# Mutating a minibinder against bacteriocin

The target is a bacteriocin from Streptococcus.

Target sequence: MPSEKEILDALSKVYSEQVIQADDYFRQAIFELASQLEKEGMSSLLATKIDSLINQYILTHQFDAPKSIFDLSRLVKTKASHYKGTAISAIMLGSFLSGGPK

Starting binder sequence: SIAEAIAKLYKELENITLEALASMKEYLGEIAEKYSGNKKIQAVYTASIALIEKLERQLKAGAPEVSPENKDRLTFAVELMEAAVLEHDAANN

Computed backbone of the complex, before any changes:
């Protein structure tokens, strides 16, 4: 799907950053997430894992991060929000139908 | 209200002056106080204040405006706070 390829391309750009290459923890974590994406495809769980890692990087660096980090975050946040929104809508519809008068 | 504070944050991003930055710290503080028990919101608040104070120092030192790169960072900080608030509210409703 276009969104999986877009996320993989964005992960590759982050992986290439000199500041990420110099940081063994984030370099390895990005590589592992990219490998998981290629092997298993995109999922809400994987989107959440990527979002969490990126947020950790951004917050610990007080938003001093390469543009590629913010680009990846926006892509993943859109996907994570989409999945959460869909699940919330399904829960609300189910509750309405279950709890409504007959 | 918190929805109003978030809207005002987005409004201030349209013209980022020293006054806008001071107002943004005030609105972020309102959110942080309301959600004082949420560690993610507190972390976003702390990091956002640090960014804003850095930008204030740059403008006071004679920078003519906030750079497009720093505007993107500040915009992202507001987006992250909004997402954290929505996540909190969804989990507690």
């Amino acid at each position: 799907m276009p969104s999986e390829k877009e996320i993989l391309d964005a992960l590759s750009k982050v992986y290439s950053e000199q500041v990420i290459q110099a940081d063994d923890y984030f370099r390895q974590a990005i590589f592992e997430l990219a490998s998981q994406l290629e092997k298993e495809g995109m999922s809400s769980l994987l989107a959440t894992k990527i979002d969490s890692l990126i947020n950790q990087y951004i917050l610990t660096h007080q938003f001093d991060a390469p543009k590629s980090i913010f680009d990846l975050s926006r892509l993943v946040k859109t996907k994570a929000s989409h999945y959460k929104g869909t699940a919330i809508s399904a829960i609300m519809l189910g509750s309405f139908l279950s709890g409504g008068p007959k | 209200s918190i929805a109003e504070a978030i809207a005002k944050l987005y409004k201030e991003l349209e013209n980022i002056t020293l006054e806008a930055l001071a107002s943004m710290k005030e609105y972020l503080g309102e959110i942080a106080e309301k959600y004082s028990g949420n560690k993610k919101i507190q972390a976003v608040y702390t990091a956002s204040i640090a960014l804003i104070e850095k930008l204030e120092r740059q403008l006071k030192a004679g920078a003519p405006e906030v750079s497009p790169e720093n505007k993107d960072r500040l915009t992202f900080a507001v987006e992250l706070m909004e997402a954290a608030v929505l996540e909190h509210d969804a989990a507690n409703n």

All structures here, and all verdicts on whether a mutation helps, harms or preserves binding, are computed rather than measured.

## Trial 1: Ala77→Met

The interface after Ala77→Met is plausibly as stable as before. Ala77, on helix 4 of the binder, rests against target Phe63, and methionine does the same without finding another partner. The extra length seems to be tolerated but unused. The starting design remains the reference, meaning the best design so far, on which the next trial is built.

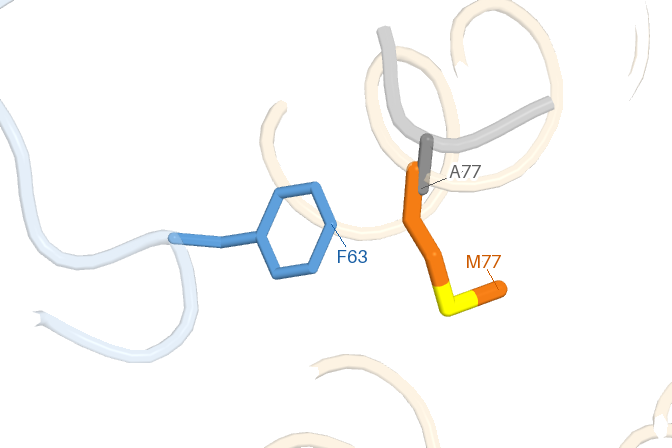
Ala77→Met beside target Phe63, with the old side chain in gray, the new one in orange and the target in blue. Here and below, any dashes link polar atoms that lie close in one sampled model; the discussion ignores those that don't recur across predictions.

## Trial 2: Phe76→Asp

When Phe76→Asp is applied, contact with the target is expected to weaken greatly. In the reference, this helix 4 ring lies among target Ile58, Phe63, Phe70, Ser73 and Arg74. With aspartate, the binder cannot be placed reliably on the target. The likely reason is that a short, polar side chain cannot fill a largely hydrophobic site and is costly to remove from water. Phe76 stays.

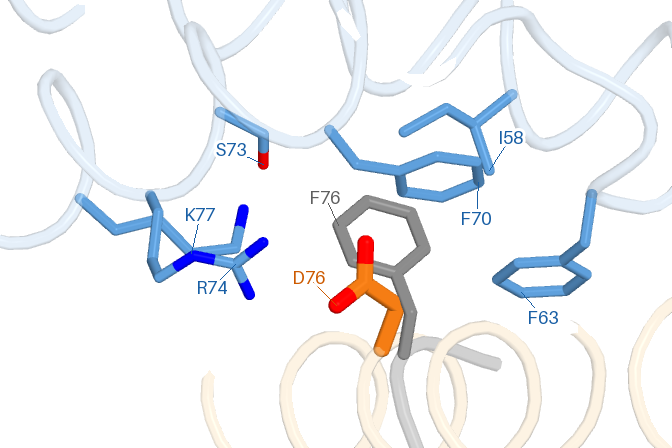
Phe76→Asp among target Ile58, Phe63, Phe70, Ser73, Arg74 and Lys77.

## Trial 3: Leu51→Phe

For the Leu51→Phe variant, the computed result is a gain in binding over the reference. Both side chains reach from helix 3 to target Phe63, while elsewhere binder Arg73 stops packing against that residue. One aromatic ring may fit better against another, although the contacts alone do not explain the gain. Phe51 is carried forward in the new reference.

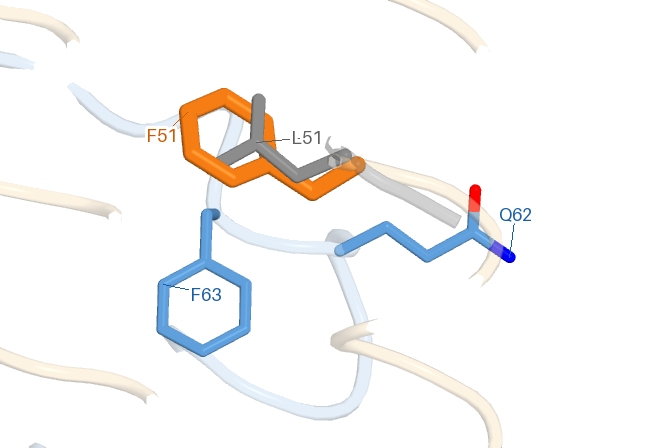
Leu51→Phe beside target Gln62 and Phe63.

## Trial 4: Ala47→Glu

With Ala47→Glu, the binder's predicted hold on the target loosens sharply. The alanine methyl group on helix 3 sits against target Leu59 and Phe63, whereas the variant yields no trustworthy bound arrangement. Glutamate probably brings too much bulk and polarity to a close, nonpolar contact. The reference keeps Ala47.

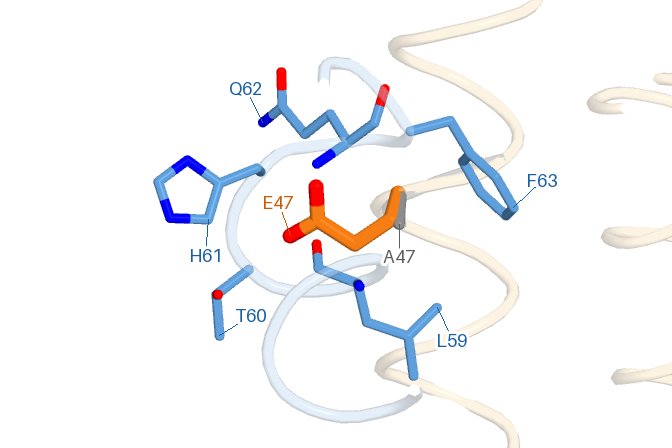
Ala47→Glu laid onto the earlier design's pose, with target Leu59, Thr60, His61, Gln62 and Phe63.

## Trial 5: Lys40→Glu + Leu80→Trp

With Lys40→Glu + Leu80→Trp, modelled binding improves. Position 40, on helix 3, makes no lasting contact with the target before or after. On helix 4, Leu80 touches only target Phe63 in the reference, while tryptophan spreads over Asn55, Ile58, Leu59, Phe63 and Lys77.

Other contacts rearrange. Salt bridges form from binder Arg73 to target Asp64 and from binder Glu87 to target Lys84, while one from binder Asp72 to target Arg74 disappears. Binder Val44 and Phe76 lose their packing against target Leu59 and Lys77, respectively. The broad indole ring is a plausible source of the gain, but neither mutation is tested alone. Both enter the reference.

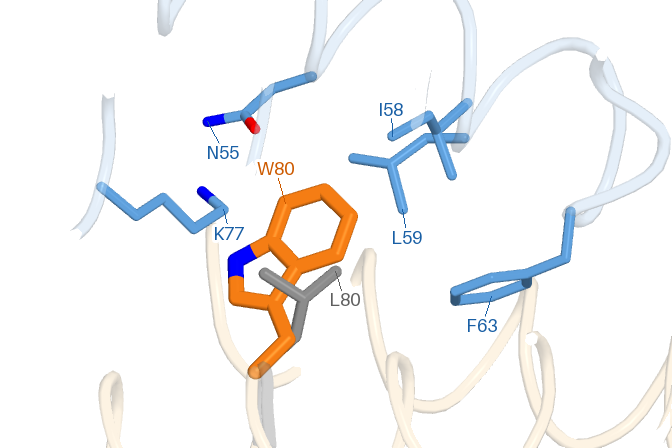
Leu80→Trp, with the old binder laid onto the new pose, among target Asn55, Ile58, Leu59, Phe63 and Lys77.

## Trial 6: Phe51→Leu

After Phe51→Leu, the binder is predicted to show about the same affinity as the reference. Either residue touches target Phe63. This mutation undoes trial 3 at no evident cost, perhaps because the ring matters less now that binder Trp80 covers the same patch. The value of a side chain can depend on its neighbours. The reference retains Phe51.

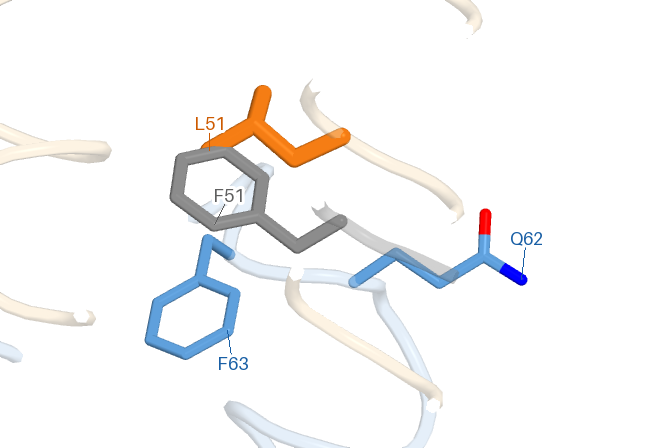
Phe51→Leu beside target Gln62 and Phe63.

## Trial 7: Ala47→Asn

The modelled interface after Ala47→Asn is less stable. Asparagine keeps alanine's contact with target Leu59 but exchanges Phe63 for Gln62. Together with the glutamate trial, this suggests that position 47 suits a small, nonpolar residue, with a neutral amide less disruptive than a longer, charged group. Ala47 stays.

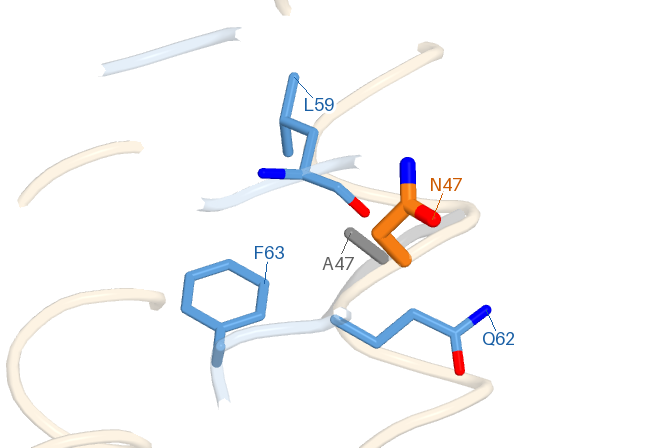
Ala47→Asn with target Leu59, Gln62 and Phe63.

## Trial 8: Glu87→Trp

When Glu87→Trp is applied, binding is expected to persist essentially unchanged. Glutamate on helix 4 forms a salt bridge with target Lys84, while tryptophan lies against Lys84 and Gly85. The new packing may offset the lost charge pair, or neither may contribute much. The mutation is not carried forward.

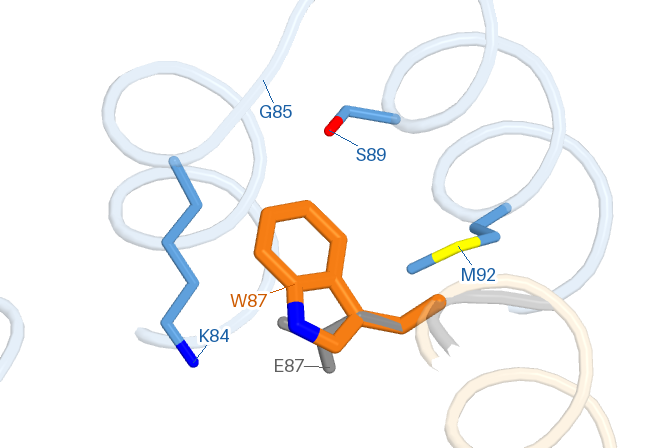
Glu87→Trp, with the old binder laid onto the new pose, near target Lys84, Gly85, Ser89 and Met92.

## Trial 9: Asn70→Asp

For the Asn70→Asp variant, computed binding is on a par with the reference. Neither side chain at this helix 4 position engages the target consistently, so the added negative charge presumably has little to act on. The reference stands.

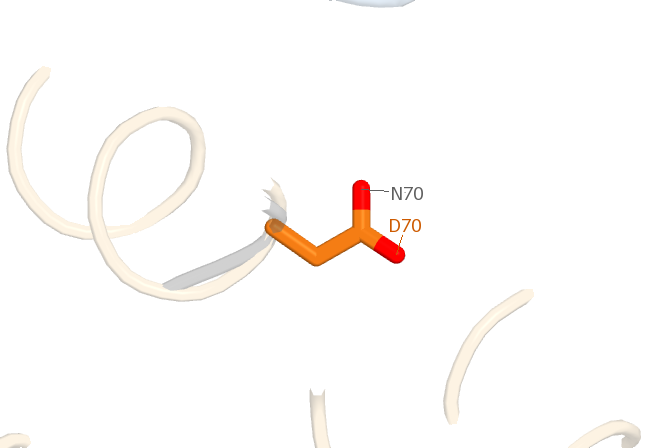
Asn70→Asp, with the old binder laid onto the new pose and no target residue near enough to draw.

## Trial 10: Val44→Trp

With Val44→Trp, the binder's modelled grip becomes far looser. Valine on helix 3 only grazes target Leu59 and Phe63, whereas tryptophan presses against Asn55, Ile58, Leu59 and Phe63. The binder shifts, its Ala47 and Phe76 both lose target Phe63, and its Trp80 loses target Ile58.

The new ring appears to compete for surface that Trp80 already occupies. More contact at one position can come at the expense of the whole interface. Val44 stays.

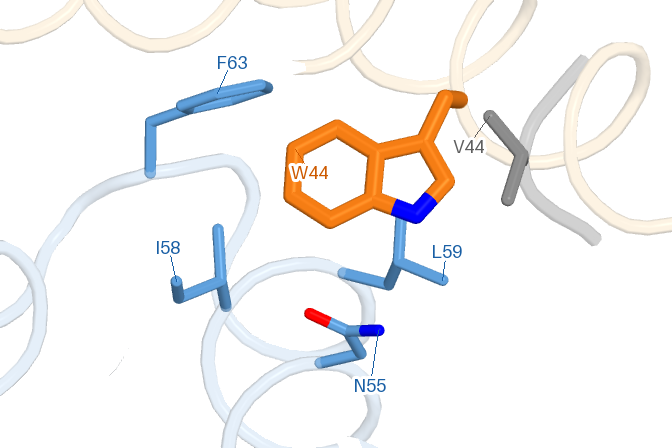
Val44→Trp among target Asn55, Ile58, Leu59 and Phe63.

## Trial 11: Ala50→Phe

In the case of Ala50→Phe, predicted binding is essentially unaffected. Alanine on helix 3 meets Gln62 in a target loop, and the much larger phenylalanine meets only that same residue. This polar neighbour probably offers a ring little hydrophobic surface to bury. The reference keeps Ala50.

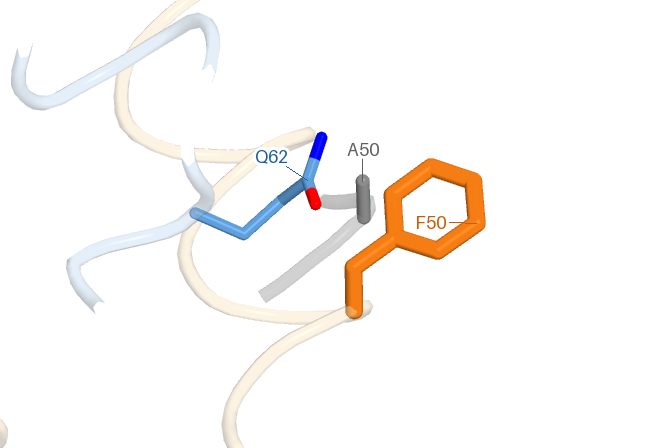
Ala50→Phe beside target Gln62.

## Trial 12: Trp80→Tyr

After Trp80→Tyr, the binder is expected to lose affinity relative to the reference. Tyrosine still touches target Asn55, Leu59 and Phe63 but no longer reaches Ile58 or Lys77. As with the earlier leucine, a smaller side chain covers less of the patch, so the breadth of the indole seems to matter beyond aromatic character alone. Trp80 stays.

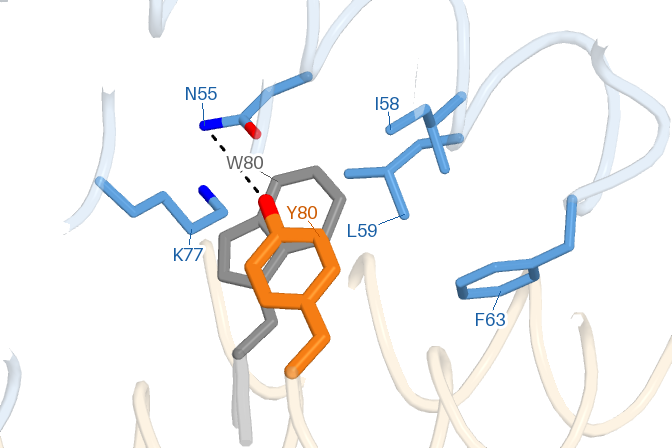
Trp80→Tyr among target Asn55, Ile58, Leu59, Phe63 and Lys77.

## Trial 13: Glu79→Pro + Trp80→Gln

The interface after Glu79→Pro + Trp80→Gln is predicted to be far less stable. In the reference, binder Glu79 forms a salt bridge with target Arg74, and Trp80 covers the patch around target Ile58, Leu59 and Phe63. No dependable complex emerges for the variant.

Proline removes the charge and may distort helix 4, since it lacks a backbone amide hydrogen. Glutamine replaces a broad ring with a flexible polar chain. Either could be damaging, and this trial cannot separate them. Neither is kept.

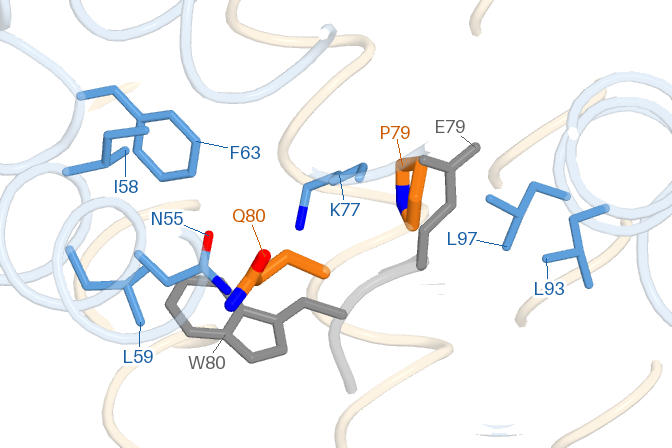
Glu79→Pro + Trp80→Gln with target Asn55, Ile58, Leu59, Phe63, Lys77, Leu93 and Leu97.

## Trial 14: Phe76→Asn

When Phe76→Asn is applied, computed binding weakens drastically. Of the ring's target partners, Ile58, Phe63, Phe70, Ser73 and Arg74, asparagine retains only Phe70. The binder also moves, and its Arg73 loses a hydrogen bond to the backbone of target Phe63. Since neutral asparagine and charged aspartate both fare so poorly, the shared problem is probably the loss of a large hydrophobic group. Phe76 stays.

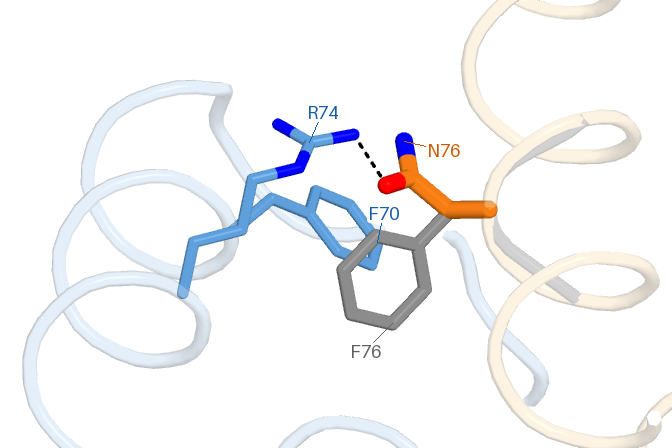
Phe76→Asn, with the old binder laid onto the new pose, beside target Phe70 and Arg74.

## Trial 15: Glu82→Gln

For the Glu82→Gln variant, the prediction is a gain in binding over the reference. Glutamate on helix 4 has no persistent target partner, but glutamine settles against target Ile91, and binder Leu86 now reaches Ile91 too. Removing the charge while keeping the shape may let this part of the helix approach a nonpolar surface. Gln82 joins the reference.

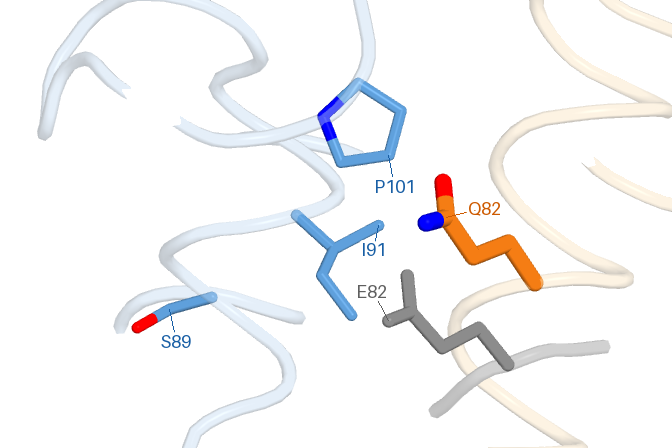
Glu82→Gln near target Ser89, Ile91 and Pro101.

## Trial 16: Ala43→Val + Ser48→Val

With Ala43→Val + Ser48→Val, the binder's hold is predicted to loosen. On helix 3, Ala43 only brushes target Leu59 and Ser48 only brushes target Phe63, and each valine makes fuller contact with the same partner. These contacts do not explain the loss. Crowding or valine's modest helix propensity could contribute, at either position. Neither mutation is kept.

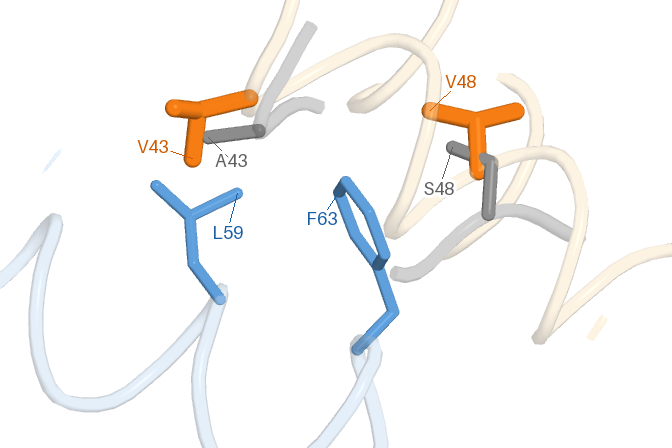
Ala43→Val + Ser48→Val beside target Leu59 and Phe63.

## Trial 17: Ala50→Lys + Phe51→Gln

In the case of Ala50→Lys + Phe51→Gln, modelled binding suffers badly. Position 50 still touches target Gln62 and position 51 still touches target Phe63, so the cause may lie in the chemistry of these pairings. Glutamine puts a polar amide where hydrophobic leucine and phenylalanine both serve, but the charged lysine could also be responsible. The reference is unchanged.

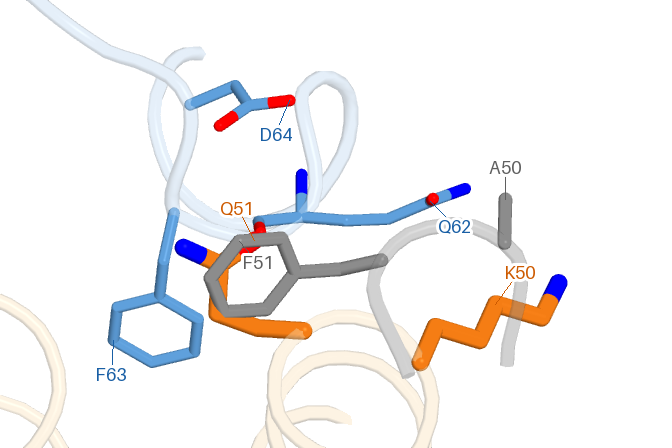
Ala50→Lys + Phe51→Gln with target Gln62, Phe63 and Asp64.

## The final design

The best design is the reference from trial 15, carrying Lys40→Glu + Leu51→Phe + Leu80→Trp + Glu82→Gln. It is predicted to bind far better than the starting design, and its interface is modelled with confidence.

Final binder sequence: SIAEAIAKLYKELENITLEALASMKEYLGEIAEKYSGNKEIQAVYTASIAFIEKLERQLKAGAPEVSPENKDRLTFAVEWMQAAVLEHDAANN

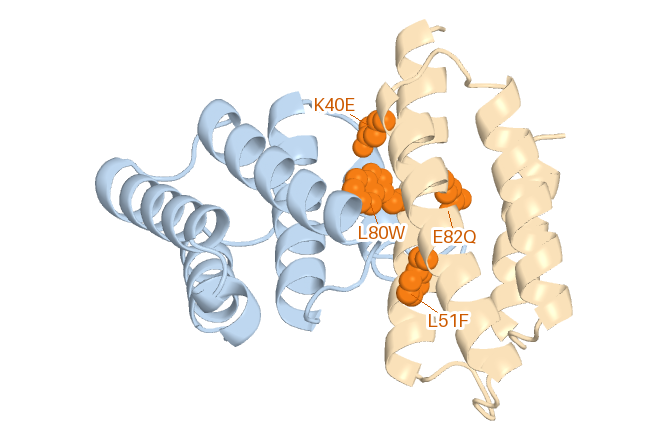
The whole final complex, with the target in pale blue, the binder in pale orange and the side chains that differ from the start as orange spheres.

## What this target wants from a binder

The predictions favor hydrophobic coverage of target Phe63 and nearby Ile58, Leu59 and Phe70. Binder helix 4 supplies the main anchors, a large nonpolar ring at Phe76 and a broad indole at Trp80. Helix 3 complements them with a small alanine at 47 and a hydrophobic residue at 51, where leucine and phenylalanine perform alike in the Trp80 background.

Around this core, the final model pairs binder Lys54 and Arg73 with target Asp64, and binder Glu79 with target Arg74. Binder Arg73 also hydrogen-bonds to the target backbone at Phe63 and Ala65, though none of these polar links is tested alone. Farther along helix 4, neutral glutamine is favored over glutamate at 82, where it joins Leu86 against target Ile91, while binder Ala83 meets target Ile88 and Met92.

The predictions argue against small polar residues at binder position 76, larger polar ones at 47, smaller side chains at 80 and a bulky ring at 44. Proline at 79, valines at 43 and 48, and polar residues at 50 and 51 are suspect, but appear only in paired mutations. Extra bulk at 50, 77 or 87 brings no predicted benefit, so size seems most useful where it reaches hydrophobic target surface without displacing the existing anchors.